The target was the ubiquinol-cytochrome c reductase iron-sulfur subunit.

Target sequence: MAASTTAEEPTRRDFLFVATGAMGAVATGFAVWPLISQMSPDATTRASASTDVDISNIAEGQVVTVKWRGKPVFISHRTPKEIEEAQATPESELRDPATDQSRVEKPEWLIVIGICTHLGCVPLTNDGPYAGGYFCPCHGSVYDASGRIRQGPAPYNLALPPYRFASDTKVTIG

Starting nanobody, numbered sequentially along the chain: QVQLQESGGGLVQAGGSLRLSCAASGSISSFRLMGWYRQAPGKQREFVAISGIDSTHYAGSVKGRFTISRDNAKNTVYLQMNSLEPEDTAVYYCNVEKSGKEYWGQGTQVTVSA

The predicted pose of the binder on its target:
Amino acid sequence: MAASTTAEEPTRRDFLFVATGAMGAVATGFAVWPLISQMSPDATTRASASTDVDISNIAEGQVVTVKWRGKPVFISHRTPKEIEEAQATPESELRDPATDQSRVEKPEWLIVIGICTHLGCVPLTNDGPYAGGYFCPCHGSVYDASGRIRQGPAPYNLALPPYRFASDTKVTIG
Amino acid sequence: QVQLQESGGGLVQAGGSLRLSCAASGSISSFRLMGWYRQAPGKQREFVAISGIDSTHYAGSVKGRFTISRDNAKNTVYLQMNSLEPEDTAVYYCNVEKSGKEYWGQGTQVTVSA
């Protein structure tokens, strides 16, 4: 029987070297993945991943921007007219169908992530052809007063962050 | 089906003017939003202007030089382009949306020579 390392069997040893190298690359990828994901905010940032916002001084028709996890979040105190128009829009007219009622917990408060769903620009608040709407100047995406896409290249509505009303005057985002 | 026809493009010297038109056919009802986009070679399509029923909005690079208007009876949107610069050279596209679908024209070439 030939020794385990004879020259006449190089393809088997060559395959084992290639296979070991391939498995090593996969194992390295699995080992590196957690390190890449740790390029996210550090533990102190994660401990403050939740943000409390006092909404008592946000006037009707005003939109304020807060920062949450490095992202802009819009908090809009909607006027009755803006609410009425948002609720009246039929789902059949929407590119990304959602009722206004499904996007808010209280009609007077819209809370959305201020990142355009096209390529990630920050939309302008209280701008564009819809009262209380949003307009992304990078490529002209138009959002209504419920943050729903109405025209332009963005494929989806503005995303909703996780949030709750901690009281009548405080919203917790995160 | 909605069809859009742009016209009015051409070659013009810097500082000159052009007026683009876009007529929509295949729909009896008017559109809430009508807009203009442009695409230069090797670049992504970019927003130029949009007309709502009672409002207009412009990209910062064209504000003050371009004027969008519309004739709802003809389902036509216009773009008056003044003080043209070589950087305005692009194919200009008309865009409308109806019932969740976007419609685009075939585009009209605008070339601004130095």
């Amino acid at each position: 029987m030939a020794a385990s390392t004879t020259a006449e069997e190089p393809t088997r040893r060559d395959f084992l070297f290639v296979a070991t190298g391939a498995m090593g690359a996969v194992a390295t990828g699995f080992a590196v993945w957690p390190l890449i994901s740790q390029m996210s905010p550090d533990a102190t940032t994660r401990a403050s991943a939740s943000t409390d916002v006092d909404i008592s001084n946000i006037a009707e028709g005003q939109v304020v921007t807060v920062k949450w996890r490095g992202k802009p979040v819009f908090i809009s105190h909607r006027t009755p007219k803006e609410i009425e128009e948002a609720q009246a829009t039929p789902e059949s007219e929407l590119r990304d169908p959602a009722t206004d009622q499904s996007r808010v917990e209280k009609p007077e408060w819209l809370i959305v992530i201020g990142i355009c769903t096209h390529l990630g620009c920050v939309p302008l608040t209280n701008d564009g052809p819809y009262a209380g709407g949003y307009f992304c100047p990078c490529h002209g995406s138009v959002y209504d007063a419920s943050g729903r896409i109405r025209q332009g290249p963005a494929p989806y509505n503005l995303a909703l962050p996780p949030y709750r009303f901690a009281s009548d005057t405080k919203v917790t985002i995160g | 089906q909605v069809q859009l026809q742009e016209s009015g493009g051409g070659l013009v010297q810097a500082g000159g003017s052009l007026r683009l038109s876009c007529a929509a056919s295949g729909s009896i009802s008017s559109f809430r939003l009508m807009g203009w986009y442009r695409q230069a070679p090797g670049k992504q399509r970019e927003f130029v202007a949009i007309s709502g029923i009672d409002s207009t909005h412009y990209a910062g690079s064209v504000k003050g030089r371009f004027t969008i208007s519309r004739d709802n009876a003809k389902n036509t949107v216009y773009l008056q382009m003044n003080s043209l610069e070589p950087e305005d050279t692009a194919v200009y596209y008309c865009n409308v949306e109806k019932s969740g679908k976007e419609y685009w024209g075939q585009g009209t070439q605008v070339t601004v020579s130095a």

All structures and binding effects below were computed rather than measured, and they may be mistaken.

## R32H in CDR1

With the starting nanobody as the template, R32H was predicted to weaken binding. Binder Arg32 had lain against target Tyr130 and hydrogen-bonded to it, whereas the mutant could not be placed reliably on the target. Histidine is shorter and usually neutral, so it may have been unable to reproduce these contacts.

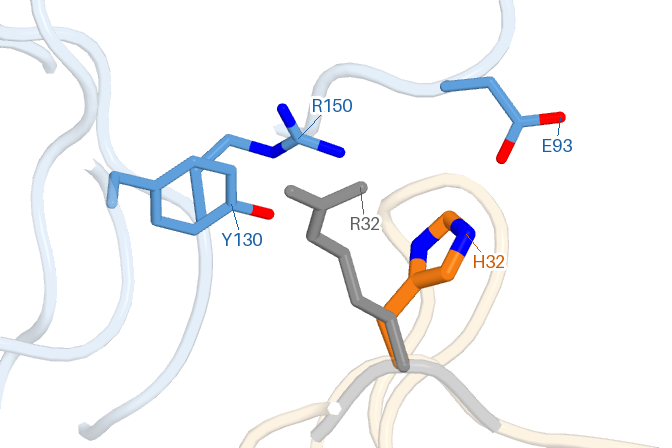
R32H laid onto the template's pose, with the old side chain gray, the new one orange and target Glu93, Tyr130 and Arg150 blue. Here and below, any dashes link polar atoms that lie close in one sampled model; a bond that most other predictions lack is treated as absent in the text.

## I50L in CDR2

I50L left predicted binding about the same and was not retained. Binder Ile50 had contacted target Gln151, while leucine met the loop residue Pro129 instead. Moving the branch in this nonpolar side chain apparently traded one contact for another of similar value.

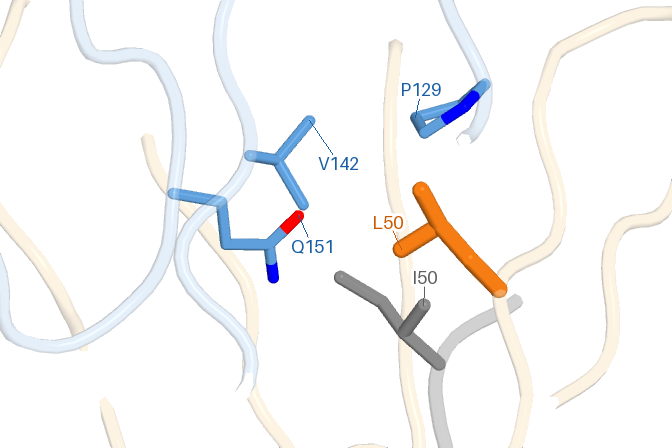
I50L with target Pro129, Val142 and Gln151.

## G100F in CDR3

The G100F mutant ranked lower than the template. Binder Gly100 had only grazed target Glu93, Leu94 and Arg95, and phenylalanine left the binding position uncertain. A large ring may have crowded this largely charged stretch, or the CDR3 loop may have needed the backbone freedom of glycine.

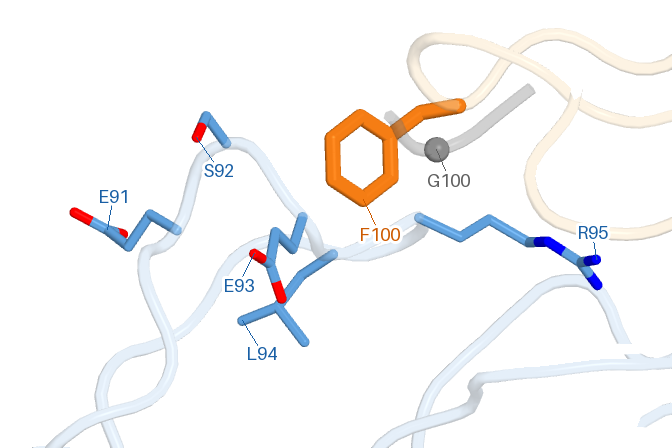
G100F beside target residues Glu91 to Arg95.

## L33T/I53M in CDR1 and CDR2

L33T/I53M was a poorer predicted binder. In the template, binder Leu33 rested against target Pro129 and Gln151, while Ile53 had no persistent partner. No dependable complex emerged for the mutant. The smaller, polar threonine and the more flexible methionine arrived together, so the loss could not be assigned to either.

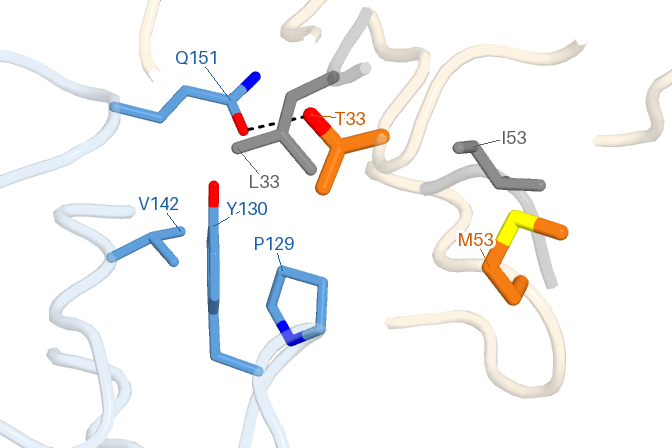
L33T/I53M with target Pro129, Tyr130, Val142 and Gln151.

## N95H in CDR3

The calculation disfavored N95H. Binder Asn95 had hydrogen-bonded to target Gln151, and with histidine the arrangement of the complex was unresolved. Asparagine and glutamine amides can each donate and accept hydrogen bonds, and the bulkier imidazole ring probably suited this pairing less well.

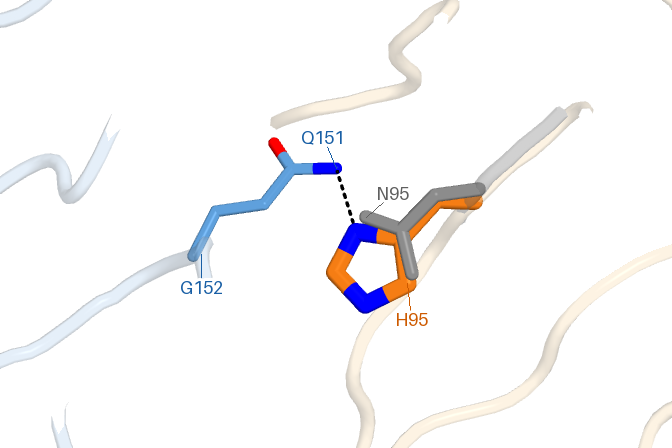
N95H with target Gln151 and Gly152.

## G100R in CDR3

G100R also ranked lower. Glycine's faint contact with target Glu93, Leu94 and Arg95 gave way to an ill-defined complex. Arginine could in principle pair with Glu93, but it would also bring positive charge near Arg95. The similar result with uncharged phenylalanine suggested that bulk or the loss of glycine mattered more than charge.

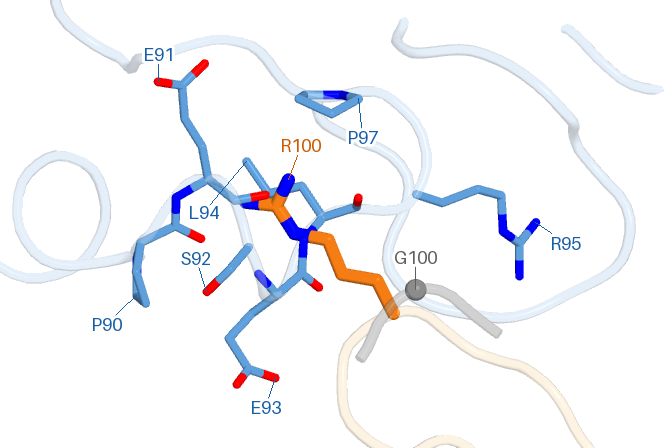
G100R laid onto the template's pose, near target Glu91, Ser92, Glu93, Leu94 and Arg95.

## E97F in CDR3

Weaker binding was predicted for E97F. Binder Glu97 had formed a salt bridge with target Arg95 and a hydrogen bond to the backbone of Gln151. Phenylalanine can make neither interaction, which may explain why the mutant had no well-defined placement.

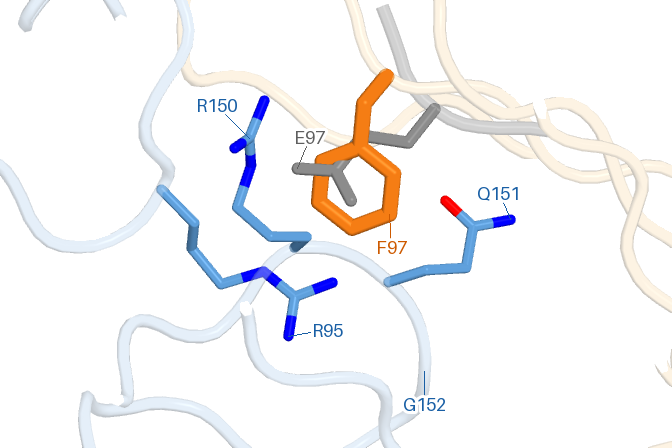
E97F with target Arg95, Arg150, Gln151 and Gly152.

## E97S in CDR3

E97S gave a poorer predicted binder, again without a trustworthy pose. Serine kept the position polar but lacked the charge and reach with which glutamate had engaged target Arg95 and Gln151. Polarity alone therefore seemed insufficient.

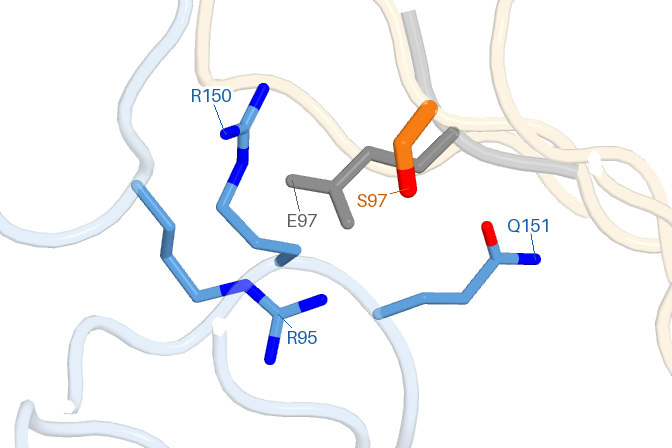
E97S with target Arg95, Arg150 and Gln151.

## E97D in CDR3

E97D was disfavored by the calculation, and Glu97 stayed in the template. Aspartate preserved the negative charge but was one methylene shorter, and its contacts could not be established. Together with phenylalanine and serine, it suggested that an acidic group had to extend far enough to reach both target Arg95 and Gln151.

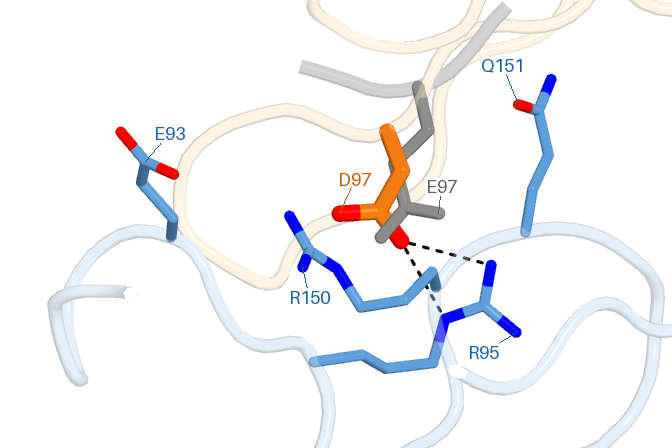
E97D with target Glu93, Arg95, Arg150 and Gln151.

## L33T/I50M in CDR1 and CDR2

L33T/I50M was predicted to strengthen binding and became the template. Binder Thr33 kept leucine's contacts with target Pro129 and Gln151 and added a hydrogen bond to Gln151. At binder position 50, the longer methionine exchanged Gln151 for the nonpolar Pro129 and Val142. Binder Glu97 and Glu102 both gained contact with Gln151, although Glu97 lost its salt bridge to target Arg95.

The pair plausibly improved the match of polar and nonpolar groups, but neither mutation was tested alone. Because L33T had ranked lower alongside I53M, the accompanying mutation evidently mattered.

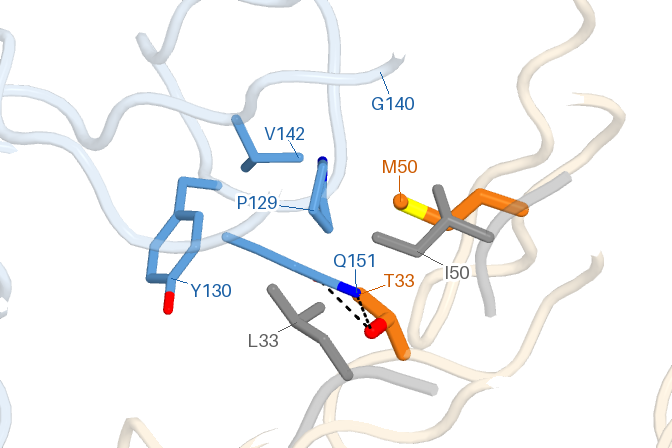
L33T/I50M with target Pro129, Tyr130, Gly140, Val142 and Gln151.

## T33I/E97R in CDR1 and CDR3

T33I/E97R ranked far below the new template. Binder Thr33 and Glu97 had both contacted target Gln151, and the mutant could not be positioned with any certainty. Isoleucine removed the threonine hydroxyl, while arginine reversed the charge near target Arg95 and Arg150. Both changes could have been costly, and their effects were not separated.

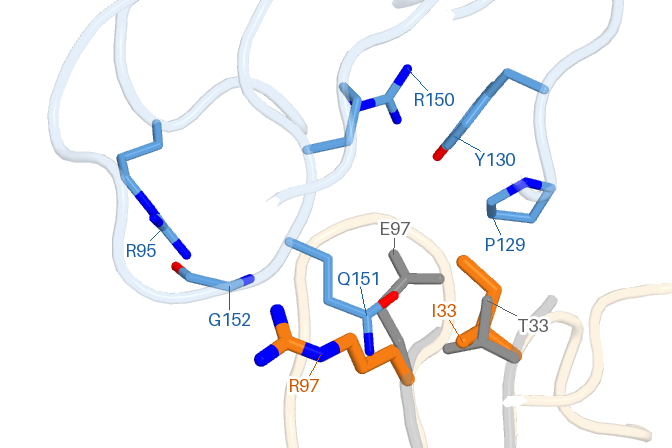
T33I/E97R laid onto the template's pose, with target Arg95, Pro129, Tyr130, Arg150 and Gln151.

## R32K/A59R in CDR1 and CDR2

R32K/A59R was a much poorer predicted binder, with no reliable geometry for the complex. Binder Arg32 had still engaged target Tyr130, despite the like charge of target Arg150 nearby, and Ala59 had made no consistent contact. Lysine keeps the charge but lacks the flat guanidinium group that suits an aromatic partner. This explanation would also fit R32H, although A59R could have contributed to the loss.

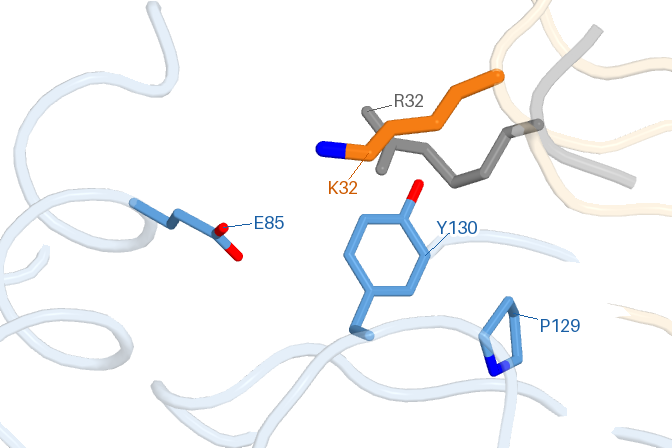
The R32K mutation with target Glu85, Pro129 and Tyr130.

## E102D in CDR3

E102D was predicted to weaken binding greatly in this template. The shorter aspartate retained the salt bridge to target Arg95 but lost glutamate's contact with Gln151. Elsewhere, binder Glu97 gained contact with target Arg150, and binder Gly100 formed a main-chain hydrogen bond with target Glu93. These modest shifts did not explain so large a drop.

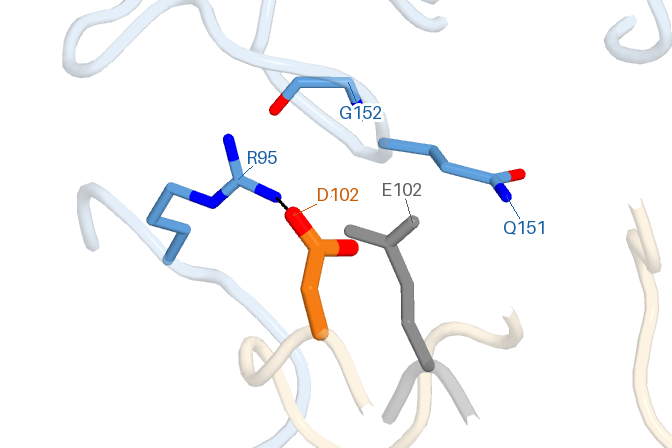
E102D with target Arg95, Gln151 and Gly152.

## G100S/E102D in CDR3

The calculation strongly disfavored G100S/E102D. In the template, binder Gly100 brushed target Glu93, and Glu102 engaged target Arg95 and Gln151. The mutant's position on the target was unclear. E102D alone had already ranked far lower, so the result showed only that serine did not rescue it.

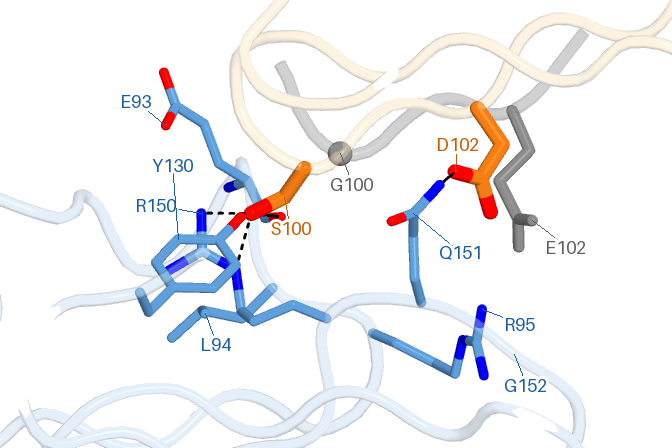
G100S/E102D with target Glu93, Leu94, Arg95, Arg150, Gln151 and Gly152.

## S99I/G100V in CDR3

S99I/G100V ranked much lower than the template. Binder Ser99 and Gly100 had each made only marginal contact with target Glu93, and their replacements yielded no convincing complex. Two β-branched, nonpolar residues may have restricted the loop while offering little to an acidic neighbor. Although neither was isolated, the result agreed with the other replacements of Gly100.

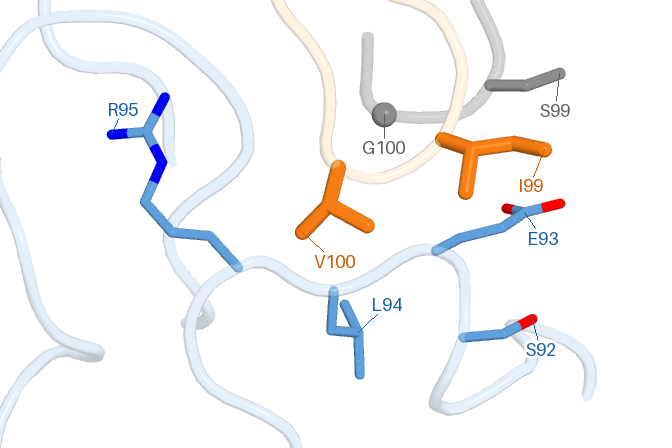
S99I/G100V with target Ser92, Glu93, Leu94 and Arg95.

## G35P in CDR1

The G35P mutant was a better predicted binder and replaced the template. Binder Gly35 had had no lasting contact, whereas the proline ring reached target Gln151. Binder Arg32 gave up its hydrogen bond to target Tyr130 for one to the backbone of Pro129, against which it now also rested. Binder Ile53 gained a main-chain hydrogen bond with target Gly128. Meanwhile, binder Thr33 lost its hydrogen bond to Gln151, and Met50 lost contact with target Val142.

Proline may have filled a small gap or stiffened the end of CDR1, letting its neighbors settle against the target loop around Pro129.

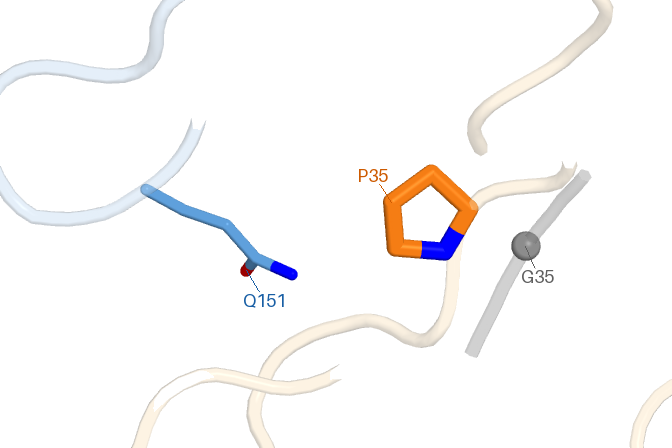
G35P with target Gln151.

## E102D in the Pro35 template

With Pro35 present, E102D was favored by the calculation and was retained. Aspartate kept the salt bridge to target Arg95 and added a hydrogen bond to the backbone of Gly152. The backbone of binder Thr33 gained a hydrogen bond to target Gln151, while Pro35 lost its contact with that residue.

The same mutation had ranked far lower before G35P, the only sequence difference between the two templates. The proline may have shifted the interface so that the shorter acid could engage both Arg95 and Gly152.

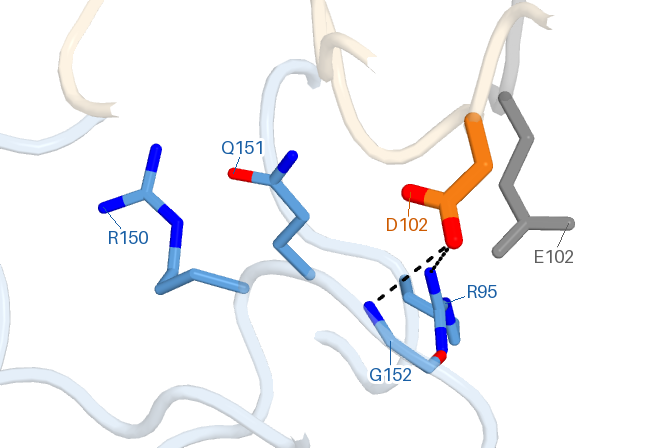
E102D in the Pro35 template, with target Arg95, Arg150, Gln151 and Gly152.

## What the predictions favor at this target

The best design carried L33T/G35P/I50M/E102D. It ranked far above the starting nanobody, and its interface was modelled with confidence.

Final sequence: QVQLQESGGGLVQAGGSLRLSCAASGSISSFRTMPWYRQAPGKQREFVAMSGIDSTHYAGSVKGRFTISRDNAKNTVYLQMNSLEPEDTAVYYCNVEKSGKDYWGQGTQVTVSA

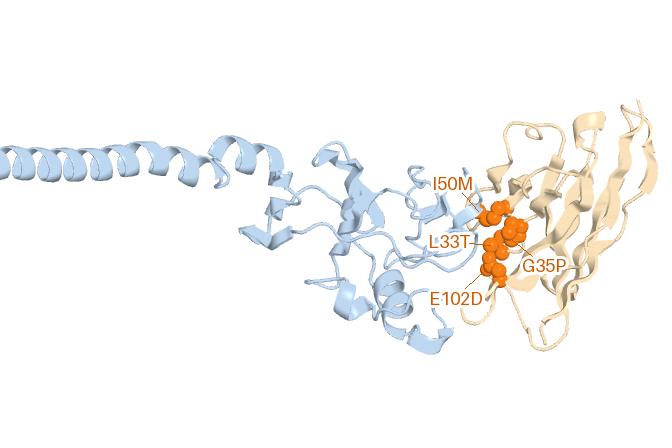
The final complex, with the target pale blue, the binder pale orange and the side chains that differ from the start as orange spheres.

Around target Arg95, Arg150, Gln151 and Gly152, the predictions favored polar and acidic binder residues of specific length. Asn95 hydrogen-bonded to Gln151, Glu97 lay against Arg150 and Gln151, and Asp102 linked Arg95 with the Gly152 backbone. Glycine was preferred at binder position 100, where its backbone bonded to that of target Glu93.

Along the target loop from Asp127 to Ala131, arginine was favored at binder position 32, against Pro129 and Tyr130. Binder Ile53 covered Pro129 to Ala131 and bonded to the Gly128 backbone. The small, polar Thr33 met Pro129, and the flexible, nonpolar Met50 ended against target Phe135; these two were supported only as a pair. Binder Pro35 seemed to help by shaping the interface, since its own contact did not persist.

Other binder contacts were never varied, so their preferences remained untested. Ser55 and His57 hydrogen-bonded to target Asp127, and His57 also touched Phe135. In the framework, Phe47 covered target Phe135, His139 and Gly140, and Tyr37 bonded to the His139 backbone.

The predictions argued against replacing binder Arg32, Asn95 or Glu97, even with similar residues, and against adding bulk at Gly100. They favored an acid at position 102, but aspartate over glutamate only once Pro35 was in place.